Designing a minibinder against a YbaB/EbfC family protein

The target is a YbaB/EbfC family nucleoid-associated protein from Actinokineospora, and the sequence used may be just one domain of it.

Target sequence: MQDPDQLIDDIERDLADTVRNAQVMQAEMATVTARVSEDGVSVEVNHMGNLTHLDLTNSAREEPTLAARILRLVAEAQAKLPDAMRAGVPSAQGTATLDVIVDQTRAMFPEPEPDEYVRGGGPVRSDDEPDDDFYSRGGLFR

Starting binder, a helical protein of 65 residues: PSEYLRALQRAPDAESFLAALRQVKRRGSRREKEEVRRYLVPMIESGEYSEFLERVALARLVFPR

Predicted complex (target, then binder):
Amino acid sequence: MQDPDQLIDDIERDLADTVRNAQVMQAEMATVTARVSEDGVSVEVNHMGNLTHLDLTNSAREEPTLAARILRLVAEAQAKLPDAMRAGVPSAQGTATLDVIVDQTRAMFPEPEPDEYVRGGGPVRSDDEPDDDFYSRGGLFR
Amino acid sequence: PSEYLRALQRAPDAESFLAALRQVKRRGSRREKEEVRRYLVPMIESGEYSEFLERVALARLVFPR
């Protein structure tokens, strides 16, 4: 039976190390960002996926579809977070903890599909319908 | 139960648990430390303490609600 002083000492040391390591991982995770830049628009998201930086050139500001492009670039930046987390949290590398967080982040911010309407046609937005050469009546209703 | 054991049992997070451990380490009588040992040993042997340690890191990184 282990001496109570030795047991308490061992547990205190072990827990202190665990808490310190968790704080290091939290600090590392808090610095994780992802950035995407395209044709005069640059966006950066933090580790929670929040937009923290947005740069626009003068010509980008004049685009009629700027808002949609910003939203797409944000989604692209968010999709980079899982890989950025693995690279940016070395104290958690190889742990089940990081695997859980990365998987959760990947589920929250999936890779955007290019031109989703054109490809998939799933249960679809009905707020706006692209004008194309209608081929089928099935395409009228959504 | 001593105030030290109650503090351990009521600790809402790892920092509070650690603070309570430090208090019994510094100020606890032999009898109070033995009481704490009798509480801790079953947690260690059951794996409950190991699960607690794993949750310490996870709680700081993962659980936005």
């Amino acid at each position: 039976m282990q001496d109570p002083d030795q047991l308490i000492d061992d547990i205190e040391r072990d827990l202190a190390d665990t808490v310190r390591n968790a704080q290091v991982m939290q600090a590392e995770m808090a610095t994780v960002t992802a950035r995407v830049s395209e044709d005069g628009v640059s966006v950066e998201v933090n580790h929670m996926g929040n937009l923290t930086h947005l740069d626009l050139t003068n010509s980008a500001r004049e685009e009629p579809t700027l808002a949609a492009r910003i939203l797409r670039l944000v989604a692209e930046a968010q999709a980079k977070l899982p890989d950025a987390m693995r690279a940016g949290v070395p104290s958690a590398q190889g742990t089940a903890t990081l695997d859980v967080i990365v998987d959760q982040t990947r589920a929250m911010f999936p890779e955007p599909e290019p031109d989703e309407y054109v490809r998939g046609g799933g249960p679809v937005r009905s707020d706006d319908e692209p004008d194309d050469d209608f081929y089928s009546r099935g395409g009228l209703f959504r | 139960p001593s105030e030290y054991l109650r503090a351990l049992q009521r600790a809402p997070d790892a920092e509070s648990f650690l603070a309570a451990l430090r208090q019994v380490k510094r100020r606890g009588s032999r009898r109070e430390k033995e009481e704490v040992r009798r509480y801790l040993v079953p947690m260690i042997e059951s794996g409950e303490y190991s699960e607690f340690l794993e949750r310490v890191a996870l709680a700081r990184l993962v659980f936005p609600r």

The site runs along the target's first helix, from acidic D5, D9 and E12 and greasy I8, I11 and L15 to M25 and M29, and includes T97, V100 and I101 on a later helix. All structures and effects on binding described here come from computer prediction, with none measured in a laboratory. Each step mutates the binder and is compared with the working design, the best one so far.

Step 1 makes A14→V, Y49→P and V62→P. Binder A14 grazes the target's L15 and V19, Y49 rests on target I11 and hydrogen-bonds to D14, and V62 lies against target I101. Predicted affinity falls sharply. V14 meets target V19 and P62 moves to Q26 and M29, but P49 has no stable contact. Proline lacks a backbone NH, so placing it twice in helix 4 probably distorts that helix, besides removing the tyrosine's contacts.

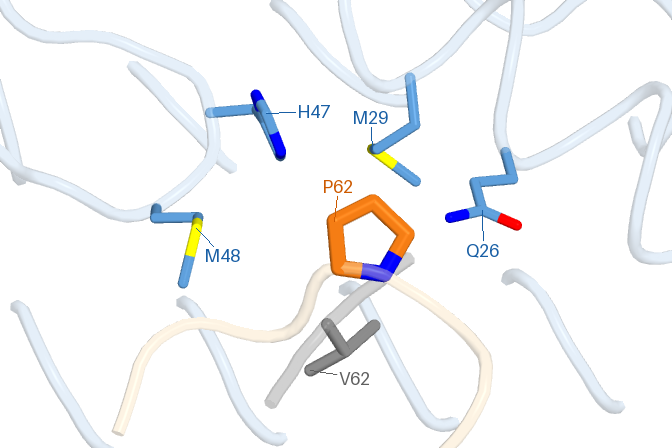
V62→P near target Q26 and M29, with the old binder laid onto the new pose, the old side chain gray, the new one orange and target residues blue. Here and below, any dashes link polar atoms that lie close in one sampled model; a bond that most other predictions lack is treated as absent in the text.

Step 2 tries E15→L, F17→P and E34→L. Binder E15 touches target V19, F17 covers target L15, and E34 brushes target P4. Modelled binding deteriorates greatly, and the binder cannot be placed with confidence. Trading an aromatic contact for a proline in helix 2 is a plausible cause, though there is no reliable structure to check.

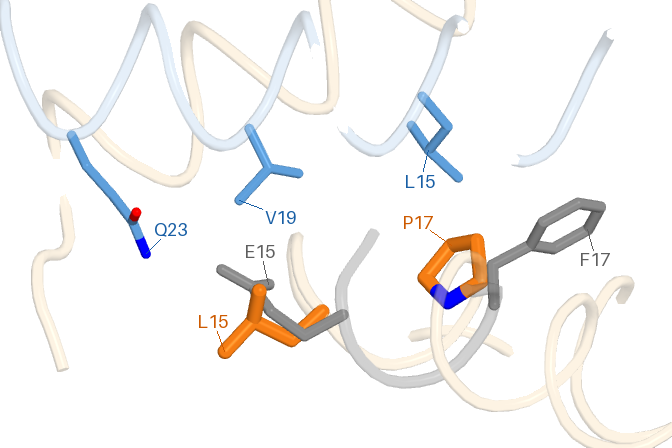
E15→L and F17→P with target L15, V19 and Q23.

Step 3 pairs L58→I with R60→E. Binder L58 sits on the target's T97 and V100, while R60 lies along target A22, Q23 and Q26, hydrogen-bonding to Q26. The pair is predicted to lower affinity. I58 keeps only target T97, E60 hardly reaches the surface, and binder V56 loses its contacts. Helix 4 seems less well seated, but neither mutation can be singled out.

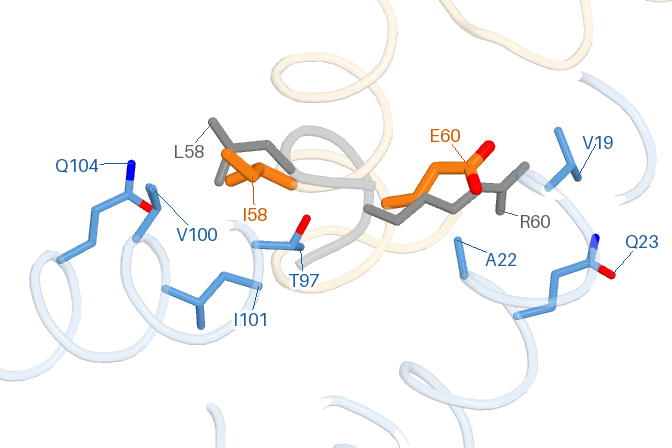
L58→I and R60→E with target A22, Q23, T97 and V100.

Step 4 makes E15→D and L18→Q. Binder E15 touches target V19, and L18 spans target E12, L15 and A16. Computed affinity decreases. D15 makes no lasting contact and Q18 retains only target L15. Both replacements may simply offer too little carbon surface to cover this stretch of helix.

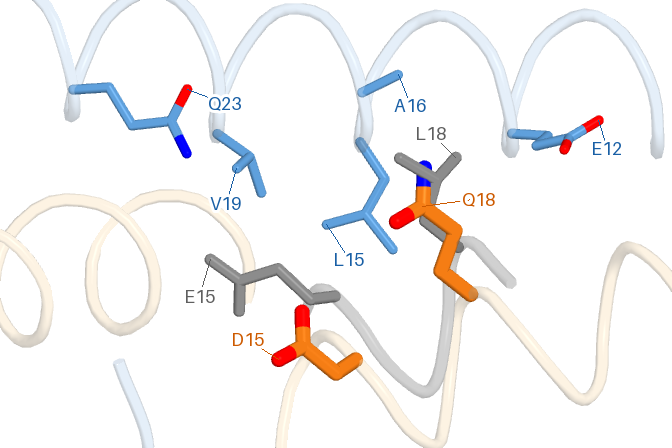
L18→Q and E15→D with target E12, L15, A16 and V19.

Step 5 combines E54→L and L61→V. Binder E54 only skims target T97, whereas L61 nestles among the target's M25, Q26, M29 and I101. Predicted binding holds about steady, and the mutations are not kept. L54 gains target A96 and T97, and V61 retains M25, M29 and I101. The pose shifts and binder E15 and V56 lose contacts, so gains and losses may cancel.

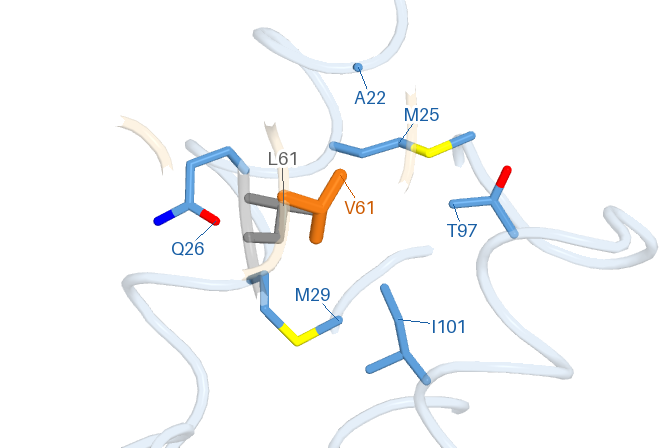
L61→V with target M25, M29 and I101, the old binder laid onto the new pose.

Step 6 brings L18→R, L61→A and V62→L. Binder L18 covers target E12, L15 and A16, L61 fills the hollow by target M25 and M29, and V62 touches target I101. The model marks this variant as affinity-lowering. R18 keeps the leucine's contacts and adds a salt bridge to target E12, but A61 and L62 make only faint contact and the pose moves. Alanine is probably too small for the hollow.

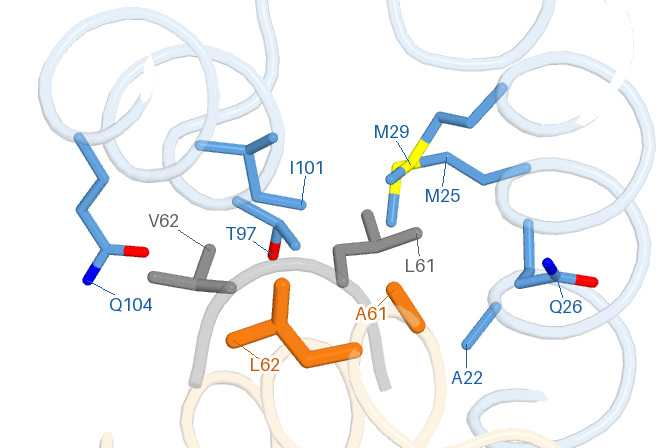
L61→A and V62→L with target M25, M29, I101 and Q104.

Step 7 makes A14→P, R37→H and L61→I. Binder A14 lightly touches target L15 and V19, R37 lies over target M1, P4 and L7, and L61 occupies its hollow. Expected affinity decreases. P14 stays marginal, and H37 keeps the arginine's partners while adding a hydrogen bond to the backbone of target Q2. I61 loses target Q26 and M29, and binder Y49 loses its bond to target D14. Poorer packing or strain from the proline could be responsible.

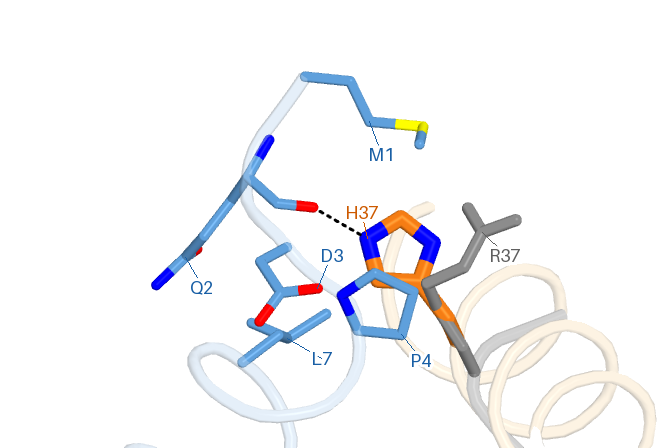
R37→H with target M1, Q2, P4 and L7.

Step 8 introduces E34→Y and R37→F. Binder E34 barely reaches target P4, and R37 contacts target M1, P4 and L7. Binding is predicted to deteriorate. Y34 now rests on target P4 and F37 on Q2, P4 and L7, so the contacts do not explain the drop. Losing a positive charge near this acidic end of the target is one possibility.

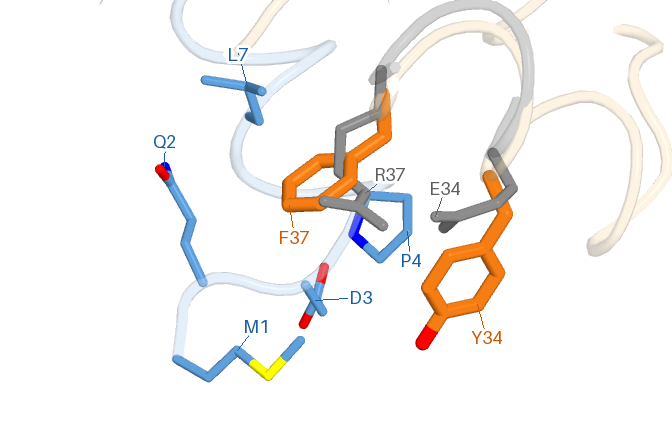
R37→F and E34→Y with target Q2, P4 and L7.

Step 9 joins E54→L with A57→Q. Binder E54 just brushes target T97, and A57 falls a little short of target A22, M25 and T97. The variant is predicted to enhance affinity and becomes the working design. L54 covers target A96 and T97, while Q57 reaches T18, A22, M25 and T97 and hydrogen-bonds to T97. Glutamine appears to bridge the two target helices, filling a gap and supplying a polar partner. Since E54→L gave no net gain in step 5, Q57 may matter more, but it is never tested alone. Binder M43 and F52 also pick up contacts with the target's tail, around L140.

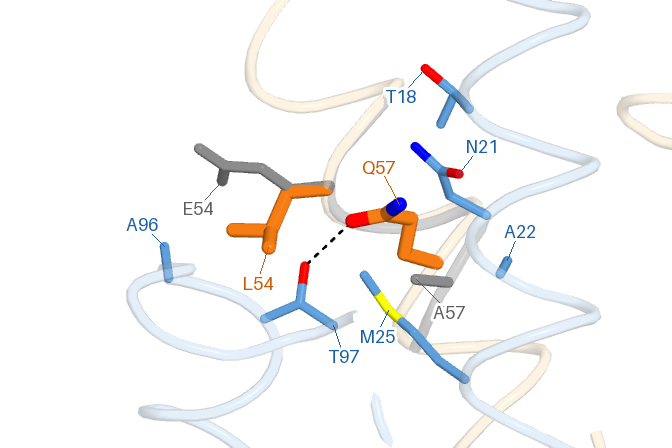
A57→Q and E54→L with target T18, A22, M25, A96 and T97, the old binder laid onto the new pose.

Step 10 makes L53→P and L61→R. Binder L53 rests on target T18, and L61 on target M25, Q26 and I101. Predicted affinity drops steeply. The pose shifts, P53 loses steady contact, and R61 only grazes target Q26. A proline inside helix 4 and a charge at a largely nonpolar hollow are both likely liabilities.

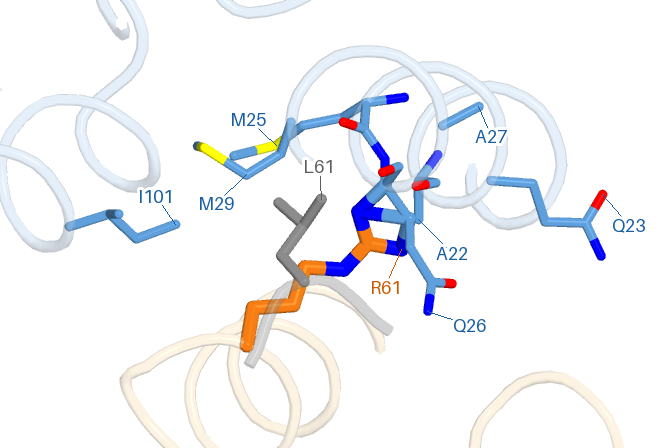
L61→R with target M25, Q26, M29 and I101.

Step 11 tries R22→Y and Y49→Q. Binder R22 forms a salt bridge with target E12, and Y49 engages target I11 and D14. Computed binding deteriorates severely, leaving no trustworthy pose. Tyrosine cannot supply the charge pairing, nor glutamine the aromatic face, so two anchors are probably lost together.

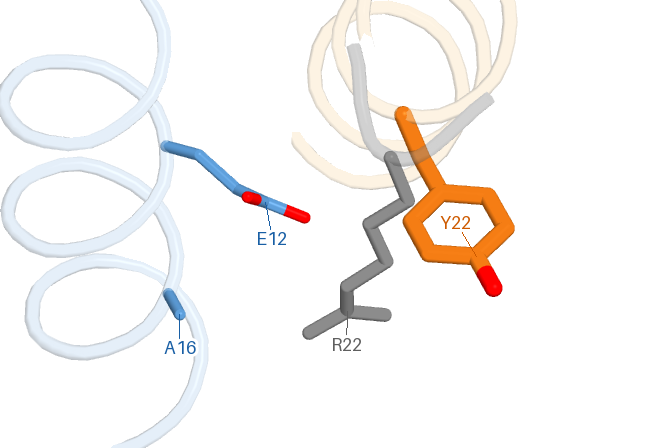
R22→Y with target E12 and A16.

Step 12 makes P12→I, L54→N and Q57→L. Binder P12, in a loop, brushes target F141, L54 covers target A96 and T97, and Q57 bridges the target helices. The set is modelled as affinity-lowering. L57 touches the same residues as glutamine but cannot hydrogen-bond to target T97, N54 barely makes contact, and the contacts with the target's tail disappear. This fits a preference for nonpolar bulk at 54 and a polar tip at 57, without separating the two.

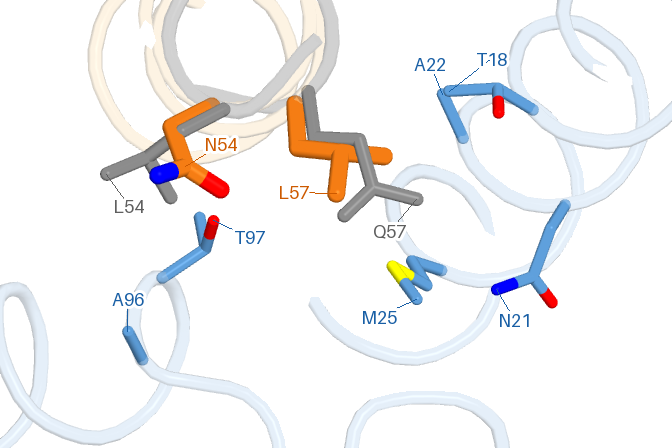
Q57→L and L54→N with target T18, A22, A96 and T97.

Step 13 combines R30→P, Y49→L and R60→E. In the working design, binder R30 forms salt bridges with target D3 and D5, Y49 engages target I11 and D14, and R60 lies along target A22, Q23 and Q26. Expected affinity decreases greatly. The pose moves, P30 loses contact, L49 keeps target I11 without the bond to D14, and E60 touches only A22. The combined loss of polar interactions is a likely reason.

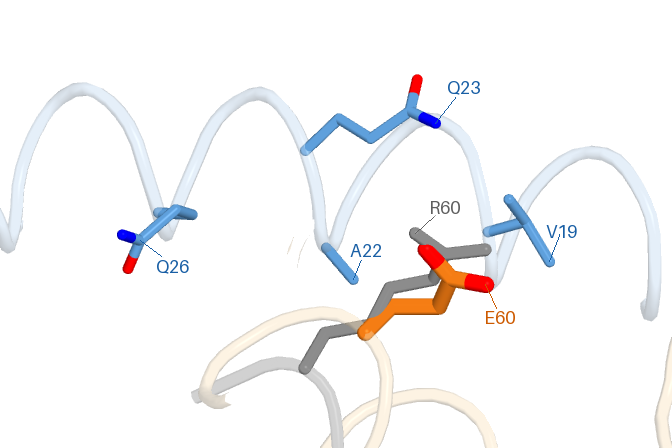
R60→E with target A22, Q23 and Q26.

Step 14 makes L54→F, L61→R and R65→K. Binder L54 sits on target A96 and T97, L61 is in its hollow, and R65 has no stable partner. Modelled binding deteriorates. In a shifted pose, F54 makes only glancing contact and K65 remains free. R61 keeps target I101 and hydrogen-bonds to Q104 but leaves M25, which again suggests that the hollow suits arginine poorly.

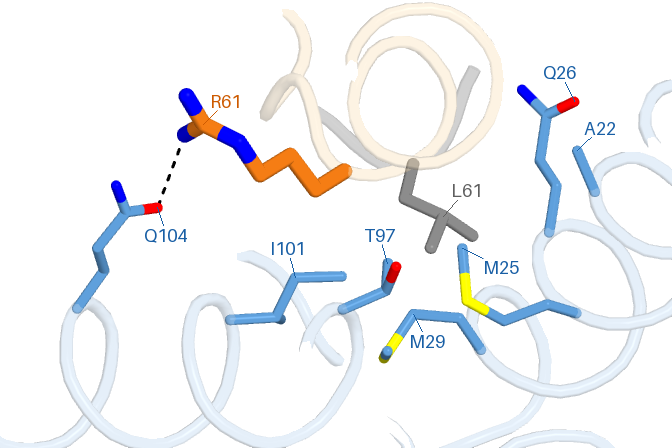
L61→R with target M25, I101 and Q104.

Step 15 pairs L53→D with L61→H. Binder L53 contacts target T18, and L61 contacts target M25, Q26 and I101. The pair is predicted to be strongly affinity-lowering. The pose shifts, with D53 still on target T18 and H61 touching only Q26. Burying polar groups in place of leucines is probably costly, and aspartate may also be repelled by nearby target D14.

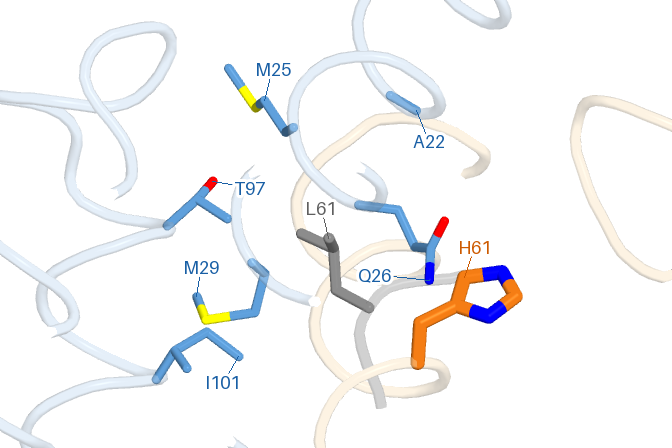
L61→H with target M25, Q26, M29 and I101.

Step 16 makes L53→P and L54→E, replacing the binder leucines that cover target T18, A96 and T97. Computed affinity falls a long way. Neither new residue holds a contact, and the pose changes. Glutamate at 54 was tolerated in the starting design, so the proline is the stronger suspect for a loss this large.

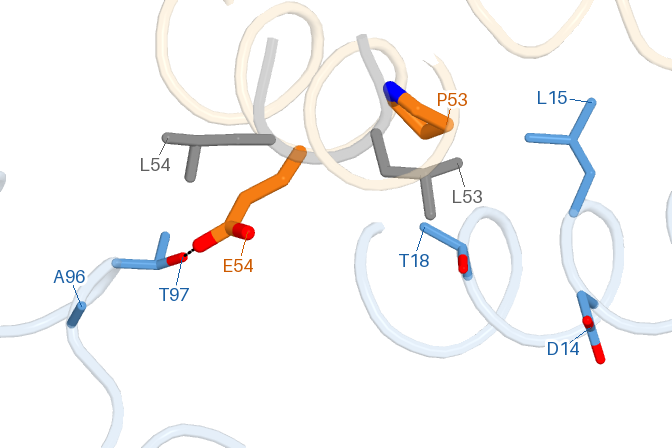
L53→P and L54→E with target T18, A96 and T97.

Step 17 brings together R60→E, L61→V and V62→L. Binder R60 lies along target A22, Q23 and Q26, L61 contacts target M25, Q26 and I101, and V62 touches target I101. Predicted binding improves, and all three enter the working design. V61 meets target A22, M25, M29 and I101, and binder P64 settles on target Q26. E60 keeps only target A22, L62 makes slight contact, and the contacts with the target's tail vanish. Valine may let the helix end sit more snugly, but each mutation has appeared earlier without a gain, so the benefit seems to depend on context.

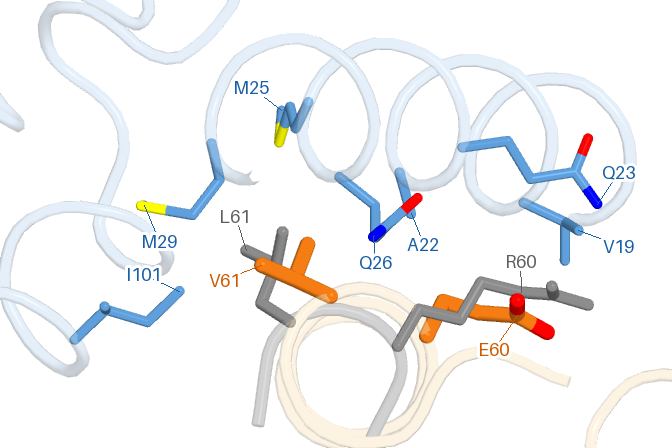
L61→V and R60→E with target A22, M25, M29 and I101.

Step 18 makes L18→R and E60→I. Binder L18 spans target E12, L15 and A16, and E60 touches only target A22. The variant is computed to enhance affinity, and both mutations are kept. R18 preserves the packing, presumably through its long carbon stem, and adds a salt bridge to target E12, although binder K25 loses its own. I60 extends over target V19, A22 and Q23, a surface likely better matched by a nonpolar side chain. The credit cannot be divided, and R18 did not rescue step 6.

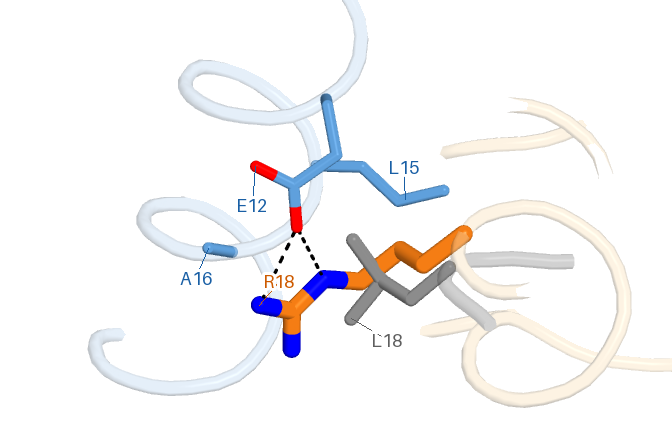
L18→R with target E12, L15 and A16.

The step 18 design is the best overall, with a confidently modelled interface and predicted binding far better than the start. Its net mutations are L18→R, E54→L, A57→Q, R60→I, L61→V and V62→L.

Final binder: PSEYLRALQRAPDAESFRAALRQVKRRGSRREKEEVRRYLVPMIESGEYSEFLLRVQLAIVLFPR

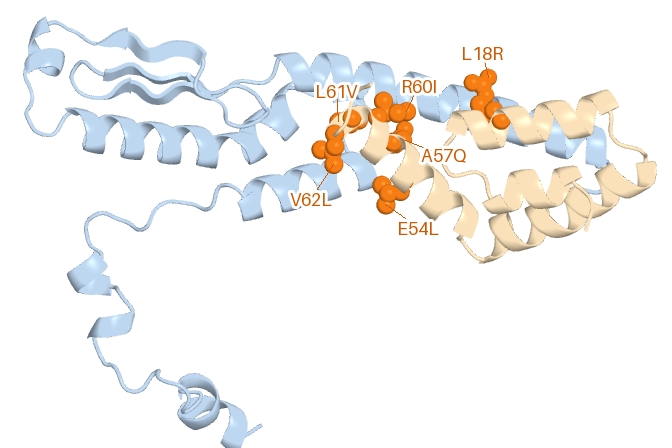
The whole final complex, with the target pale blue, the binder pale orange and side chains that differ from the start shown as orange spheres.

The predictions favor a binder that covers the nonpolar stripe of the target's first helix and pairs positive charges with its acidic edge. Binder R18 and R22 serve target E12, K25 serves D9 and K33 serves D5, while R37 lies over target P4 and L7. Binder F17, L21, V36, I44 and F52 cover the target's I8, I11 and L15, and Y49 offers both a ring for target I11 and a hydroxyl for D14.

On binder helix 4, the favored pattern is leucine at 53, 54 and 58, glutamine at 57 to hydrogen-bond with target T97, isoleucine at 60 over target V19 and A22, and valine or leucine at 61 in the hollow by target M29 and I101. Most of these preferences are inferred from grouped mutations. The predictions disfavor prolines within the contacting helices, aspartate at 53, tiny, polar or charged side chains at 61, and giving up Y49 or the salt bridges to the target's acidic edge.